# A nanobody against a DUF424 family protein

The starting design was a nanobody (VHH) with this sequence: EVQLVESGGGLVQAGGSLRLFCAASGFTSSKGPMAWLRQAPGKRREWVALIYPQGRTQYADSVKDRFTISRDNAKNTVSLQMNSLKPEDTAIYFCARGLNRRALLWGQGTQVTVSS

Its target was a DUF424 family protein: MTEKINMKISSINGEVLLAAADSSIVGKVIREGKLHLDIRADFYGDIRVNDDTFVSSLEICTIANLVGKHVVEKAIEEGYIDPDNVLSIDNIPHAQFTRMLES

Folding the sequences together gives this model.
Amino acid sequence: MTEKINMKISSINGEVLLAAADSSIVGKVIREGKLHLDIRADFYGDIRVNDDTFVSSLEICTIANLVGKHVVEKAIEEGYIDPDNVLSIDNIPHAQFTRMLES
Amino acid sequence: EVQLVESGGGLVQAGGSLRLFCAASGFTSSKGPMAWLRQAPGKRREWVALIYPQGRTQYADSVKDRFTISRDNAKNTVSLQMNSLKPEDTAIYFCARGLNRRALLWGQGTQVTVSS
């Protein structure tokens, strides 16, 4: 079974934000201790995409906010995320990266 | 040397149309995503349109159904057809591409001014 990805591209403070999450967890609130993460559809988007579209979006965004085993593992595979910097809440990984250099 | 050069900007009346072009050199534009961004006077840069290698497109809500991004692989160019232009579309328009995992490549931009 191929995991689909919910994603949304938006502008925030001059940055191109990619918000992406495993489709299976969108709409959930995950909790661990005092930490919680609300995986909102209005932030991560209603549009479901495959891996190739997600990877293409990683190539053009300037900030990424990624939640879920599939999206985070894919971003690690593609070299965008250092696995040592992944946060885990209730065994759900969360990672972010930024891209700042411009020619 | 890799480079992006925008062109086609100008002065146009509200309700009018304009076509922008982005010429890529030093790399094949169709092998990765290409984007249009814009920056209005006194405002921060914002995303406008995106075209993926396989041809799928995506648009910011503010321009959806009015703008069309397209690619001409023979000329190694990306274009932005802008219809039903509004004064709020006044901005410097840039095309952009990922250069590597840490950097974006973008050009000098082309000015679009929409008068009422």
């Amino acid at each position: 079974m191929t995991e689909k990805i919910n994603m949304k591209i938006s502008s925030i403070n001059g940055e191109v934000l990619l918000a992406a999450a495993d489709s299976s967890i969108v709409g959930k609130v995950i909790r661990e201790g005092k930490l919680h993460l609300d995986i909102r559809a209005d932030f991560y988007g209603d549009i479901r995409v495959n891996d190739d579209t997600f990877v293409s979006s990683l190539e053009i965004c300037t900030i990424a906010n990624l939640v879920g085993k599939h999206v985070v593992e894919k971003a690690i595979e593609e070299g965008y995320i250092d696995p040592d910097n992944v946060l885990s809440i209730d065994n759900i990984p969360h990672a972010q990266f930024t891209r700042m250099l411009e020619s | 040397e890799v480079q992006l050069v925008e062109s086609g900007g100008g002065l146009v009346q509200a309700g009018g149309s304009l076509r922008l072009f982005c010429a890529a050199s030093g790399f094949t534009s169709s092998k990765g995503p290409m984007a249009w961004l814009r920056q209005a006077p006194g405002k921060r840069r914002e995303w406008v349109a995106l075209i993926y290698p396989q041809g799928r497109t995506q648009y910011a809500d503010s321009v959806k159904d009015r703008f069309t991004i397209s690619r001409d692989n023979a000329k190694n160019t990306v274009s932005l057809q802008m219809n039903s232009l509004k004064p709020e579309d006044t901005a410097i328009y840039f095309c952009a591409r990922g250069l590597n995992r840490r950097a974006l490549l973008w050009g000098q931009g082309t000015q679009v001014t929409v008068s009422s």

All structures and outcomes described here were computed predictions, plausible but untested by experiment. Numbering runs sequentially along each chain, not by an antibody scheme, and residues are the binder's unless marked as the target's.

The design sat against a target helix, with P33, A35 and L50 gathered around target I60 and Y52 hydrogen-bonded to target S57. Framework residues R44, R45 and W47 met the target's stretch from I9 to V16. In CDR3, the backbone of N100, R101 and R102 bonded to target R99 and M100, while L104 rested on target I60, T62 and R99. Each mutant was made from the best design so far, the incumbent, and its swaps were carried forward only if it took that place.

1. The N100A mutant was predicted to bind far less well than the incumbent. N100 had bonded to target R99 through its backbone, which alanine could also offer, yet the mutant could not be placed reliably. The asparagine side chain may have helped shape CDR3.

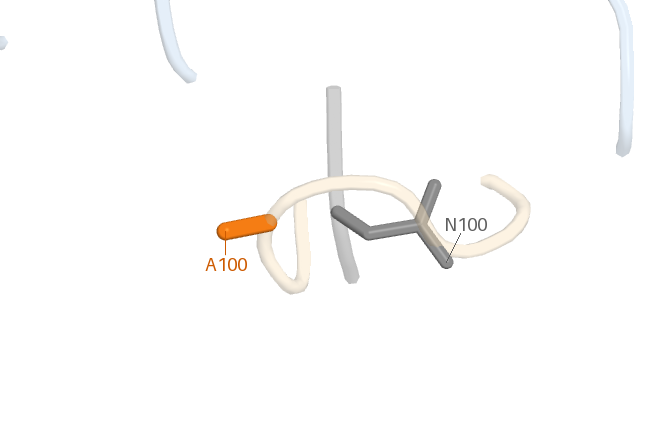
N100A laid onto the earlier pose, with the old side chain gray and the new one orange; target residues, blue in other close-ups, are too distant to appear. Here and below, any dashes link polar atoms that lie close in one sampled model; the text counts only contacts that most of the models share.

2. Frankly, Y52K+R101Y looked like a long step backward in the model. Y52 had lain along the target helix, and R101 had reached target E78, G79 and Y80. No trustworthy pose remained, and the blame could not be divided between the swaps.

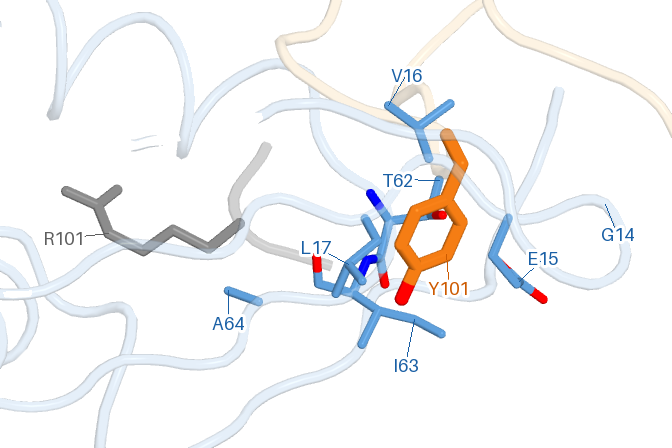
R101Y laid onto the earlier pose, with target G14 to L17 and T62 to A64.

3. Predicted binding with R101K improved. Lysine kept the packing against target G79 and Y80 and the backbone bond to target R99, but gave up arginine's hydrogen bond to the target E78 backbone. The contacts did not explain why this slimmer cation was preferred. The mutant became the incumbent.

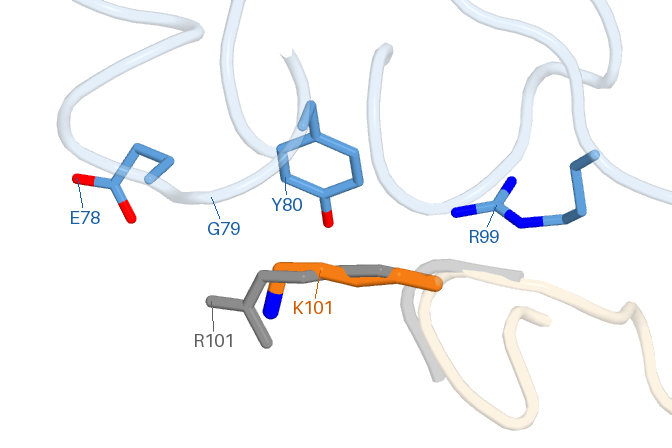
R101K beside target E78, G79, Y80 and R99.

4. With A96F+L105I installed, the nanobody was expected to be a better binder. A96 had only grazed target I60, whereas phenylalanine spanned target V16 and I60, plausibly filling a hydrophobic gap. Position 105 stayed marginal. L104 gained contact with target C61 and backbone pairing with target M100 and E102, although R44 lost its bond to target N13 and K101 its packing on target G79. Both swaps joined R101K in the incumbent.

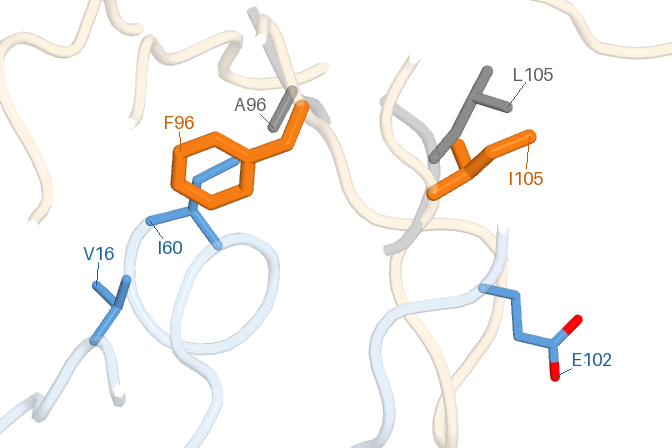
A96F+L105I with target V16, I60 and E102.

5. For A35W+L104I, the computed consequence was much worse binding. A35 and L104 had both rested on target I60, and the mutant found no dependable pose. Tryptophan may have been too bulky there, or isoleucine's branch too near the backbone; neither swap was tested alone.

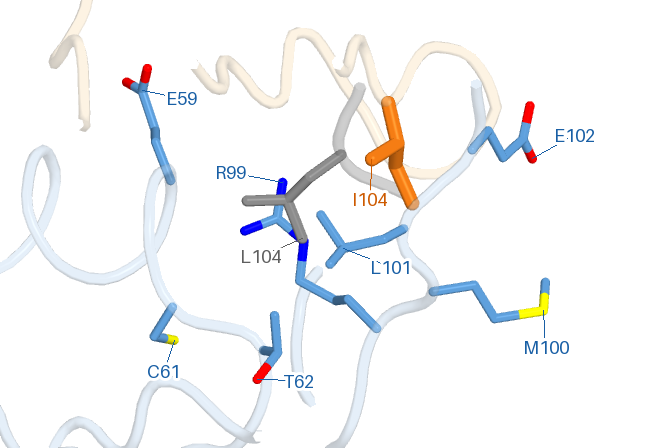
L104I laid onto the earlier pose, among target E59, C61, T62 and R99 to E102.

6. The N100L+R102T mutant fell far short of the incumbent in predicted binding. The old residues had made backbone bonds to target R99 and M100, and the new complex was too uncertain to read. A change in loop shape was one possible cause.

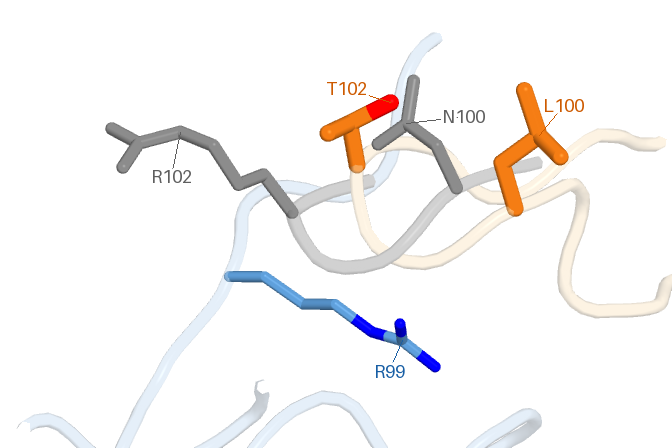
N100L+R102T near target R99.

7. P53R+I105L looked like a step backward in the prediction. P53, in CDR2, had scarcely met target S56; arginine hydrogen-bonded to it and formed a salt bridge with target E59, while the restored L105 touched target S103. These added contacts did not explain the decline, though losing proline's rigidity might have outweighed them.

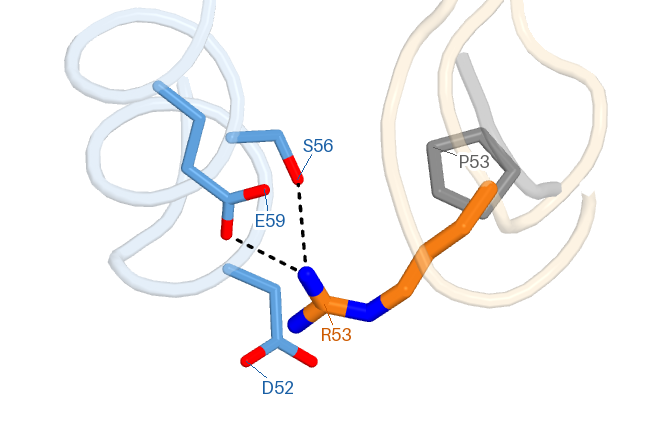
P53R with target D52, S56 and E59.

8. Modelled binding with P33V worsened. In CDR1, valine still leaned on target S56 and I60, but a backbone hydrogen bond replaced the packing against target E59. Farther off, F96 lost target V16 and L104 lost target C61 and T62, suggesting that proline helped seat the wider interface.

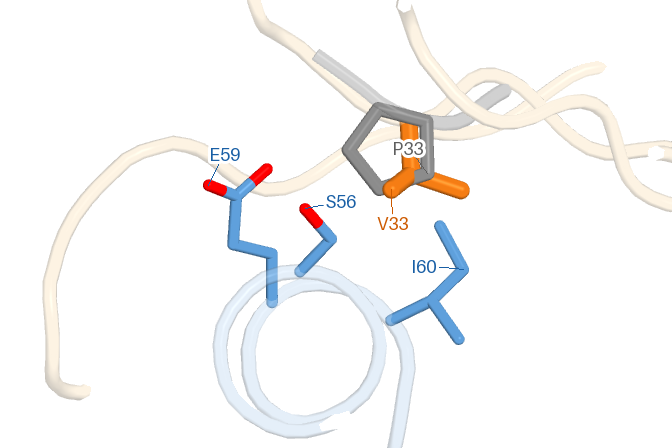
P33V against target S56, E59 and I60.

9. With F96A installed, the nanobody was predicted to be a poorer binder. Alanine no longer reached target V16 and only brushed target I60, and L104 slipped off target C61. Because I105 stayed, this reversal isolated the ring and supported its contribution to the fourth mutant.

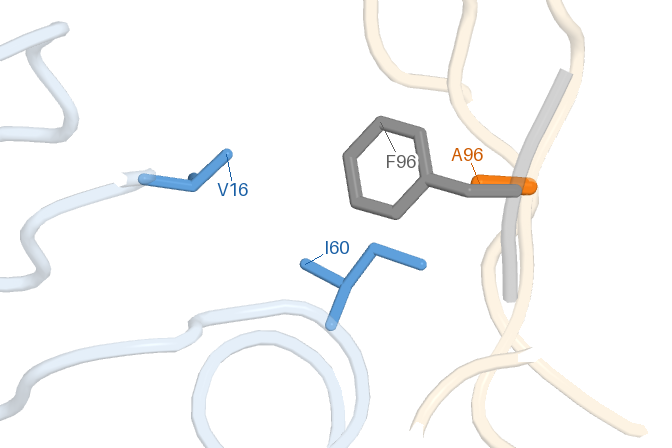
F96A with target V16 and I60.

10. The predicted result of R97V+I105N was a large loss of binding. R97 had only skimmed target I60, and I105 target E102, yet no credible pose emerged. Such faint contacts could not account for the loss, so a role within the nanobody seemed possible.

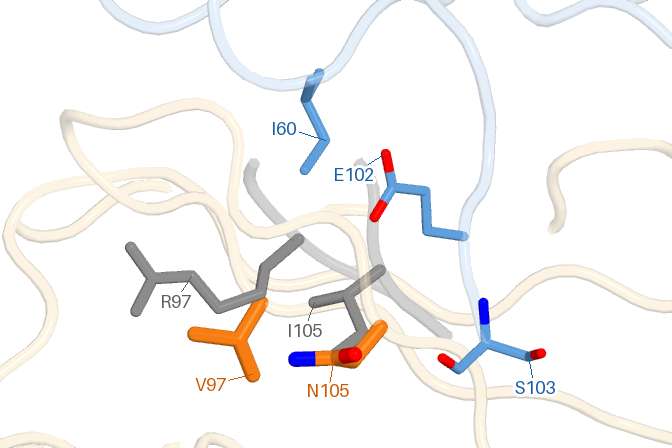
R97V+I105N laid onto the earlier pose, with target I60, E102 and S103.

11. The R102E mutant underperformed the incumbent in computed binding. Glutamate preserved the backbone pairing with target M100, but Y52 lost its hydrogen bond to target S57. The reversed charge may have been unwelcome on a target rich in acidic residues.

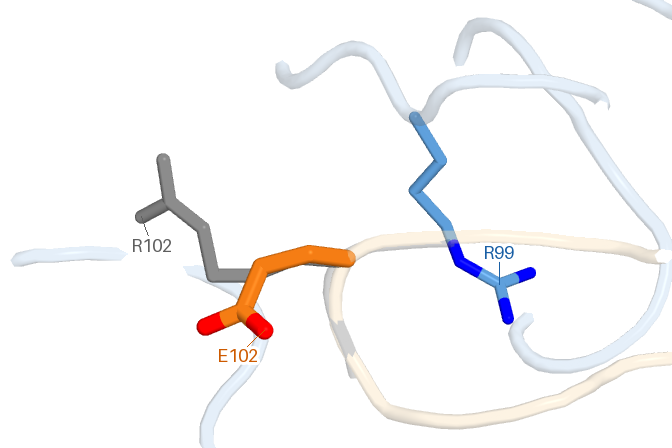
R102E near target R99.

12. A103G looked like a setback in the model. Glycine retained the backbone bond to target R99 but lost alanine's contact with target E102. F96 also left target V16, and L104 lost target C61 and its pairing with target M100. Removing the methyl group probably cost both packing and loop stiffness.

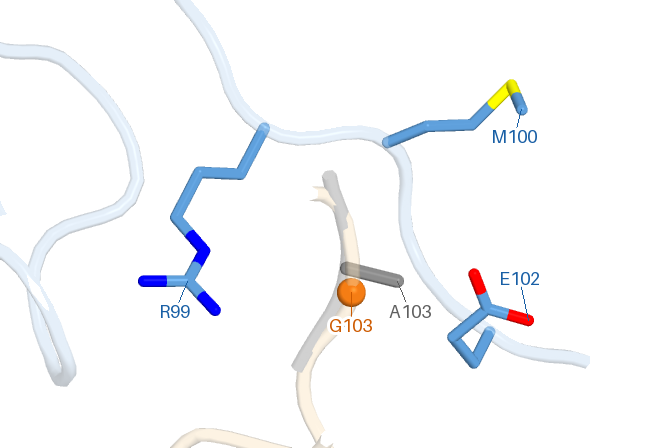
A103G with target R99, M100 and E102.

13. Predicted binding with R97H worsened sharply. Histidine, like arginine, hardly reached target I60, and the only contact lost was between L104 and target C61. That was little to explain so large a drop; arginine may instead have supported the conformation of CDR3.

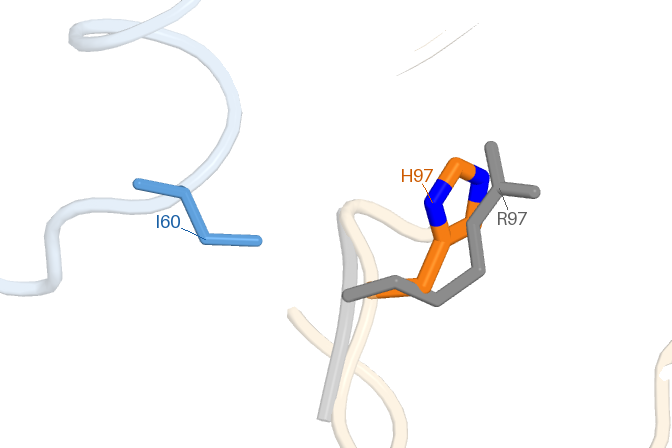
R97H near target I60.

14. With L104T in place, the nanobody was expected to bind less well. Threonine kept the backbone pairing and added a hydrogen bond to the target M100 backbone, but surrendered leucine's packing on target I60, C61, T62 and R99. Nearby contacts shifted too, with F96 trading target V16 for target T62. The polar bond apparently could not repay the lost nonpolar surface.

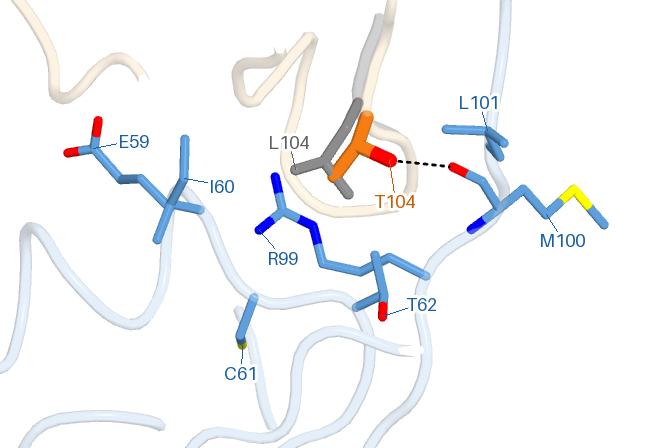
L104T among target E59 to T62 and R99 to L101.

15. For L104N, the modelled consequence was far weaker binding. Asparagine retained only the contact with target R99, and the backbone pairing with target M100 and E102 disappeared. W47, F96 and W106 lost contacts as well. Since asparagine is close to leucine in size, polarity was the likelier problem.

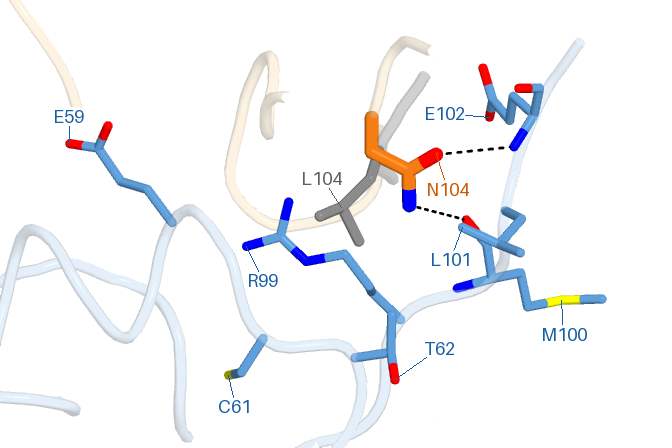
L104N among target E59, C61, T62 and R99 to E102.

16. The Y52V+L104D mutant trailed the incumbent badly in predicted binding. Valine still met target T53 and S56 but lost target S57. Aspartate gave up leucine's packing and backbone pairing, while A35 left target I60 and R45 left target G14. A charge in leucine's place was probably costly, though its share was not isolated.

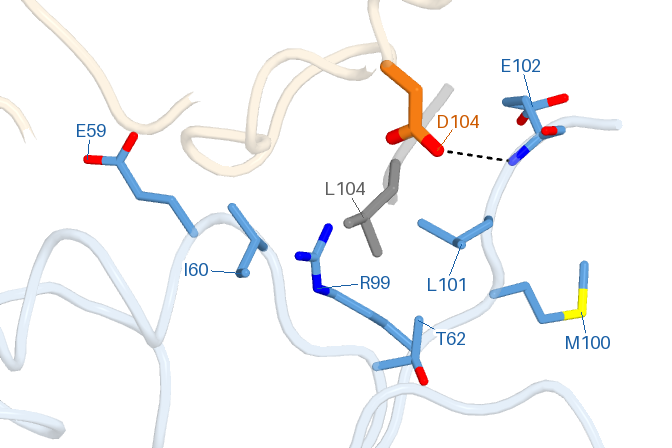
L104D with target E59, I60, T62 and R99 to E102.

17. Honestly, L50F+R97E looked like a major step backward in the prediction. L50 had pressed against target I60, which R97 merely grazed, and the mutant had no reliable placement. The result fitted the earlier sensitivity at position 97, but crowding by phenylalanine could also have contributed.

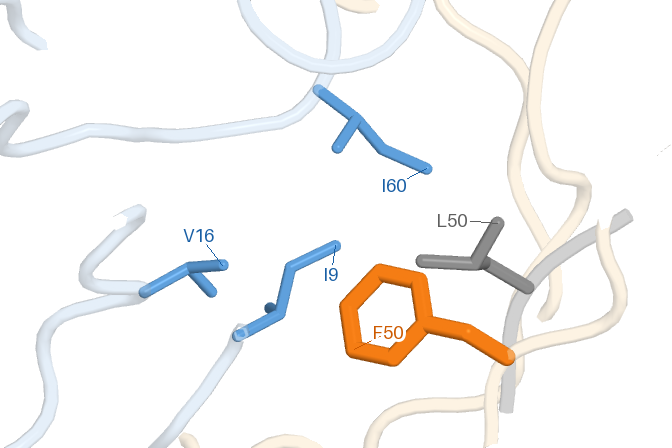
L50F with target I9, V16 and I60.

18. Computed binding with P33L+L50F deteriorated greatly. Both original residues had touched target I60, and both replacements were larger. Overfilling the space beside the helix was a reasonable guess, with no convincing pose to check it against.

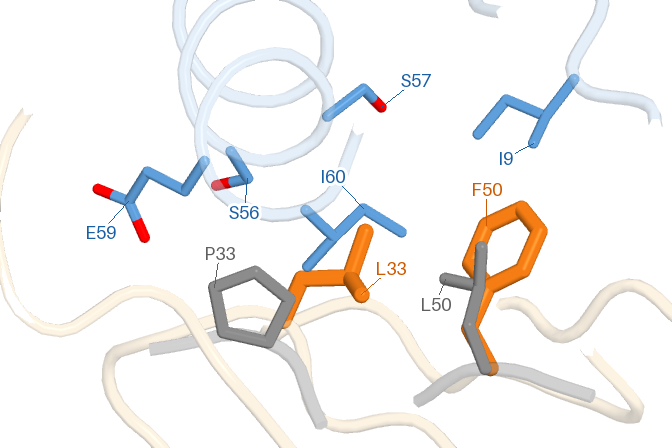
P33L+L50F with target I9, S56, S57, E59 and I60.

19. With Y52V+R97I installed, the nanobody was predicted to be a far poorer binder. It adopted a different pose, in which V52 met target I47, V49 and T53, away from tyrosine's partners, target S56 and S57. I97 made no lasting contact. Either swap could have prompted the move.

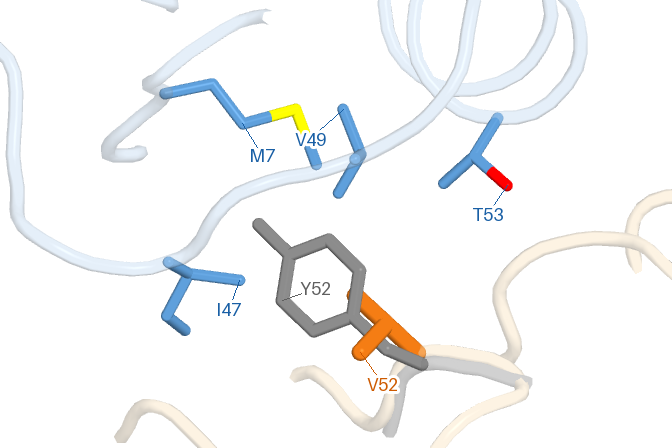
Y52V with the old binder laid onto the new pose, beside target M7, I47, V49 and T53.

The best design overall was the fourth mutant, carrying R101K+A96F+L105I. It was predicted to bind far better than the start, with moderate confidence in the modelled interface.

Its sequence was: EVQLVESGGGLVQAGGSLRLFCAASGFTSSKGPMAWLRQAPGKRREWVALIYPQGRTQYADSVKDRFTISRDNAKNTVSLQMNSLKPEDTAIYFCFRGLNKRALIWGQGTQVTVSS

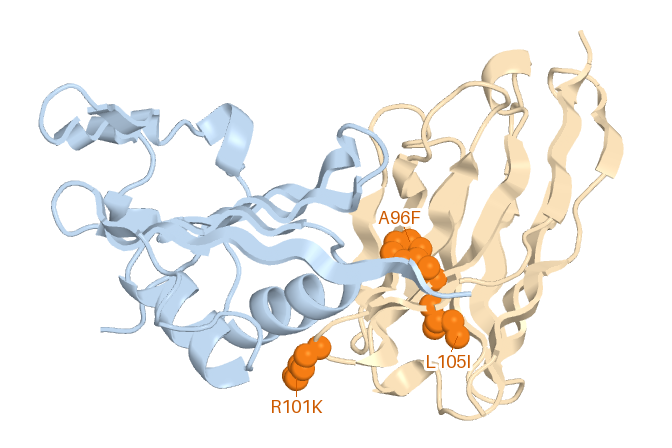
The whole final complex, with the target pale blue, the binder pale orange and the side chains changed by R101K+A96F+L105I as orange spheres.

The predictions favored a closely fitted hydrophobic cluster around target I60: P33, a small A35, L50, L104 and an aromatic ring at 96 that also reached target V16. Alongside it, they favored a CDR3 backbone bonded along target R99 to E102, with N100, R102 and A103 retained and lysine preferred to arginine at 101. Y52 on the target helix and R44, R45, W47 and W106 from the framework completed the interface, although Y52 was never swapped alone and those framework residues were never varied.

The predictions disfavored polar residues at 104, glycine at 103, glutamate at 102, valine at 33 and the paired swaps that added bulk at 35 or 50. Every mutant that replaced R97 or N100 also fared far worse, so the model favored keeping both, even though their side chains did little directly against the target.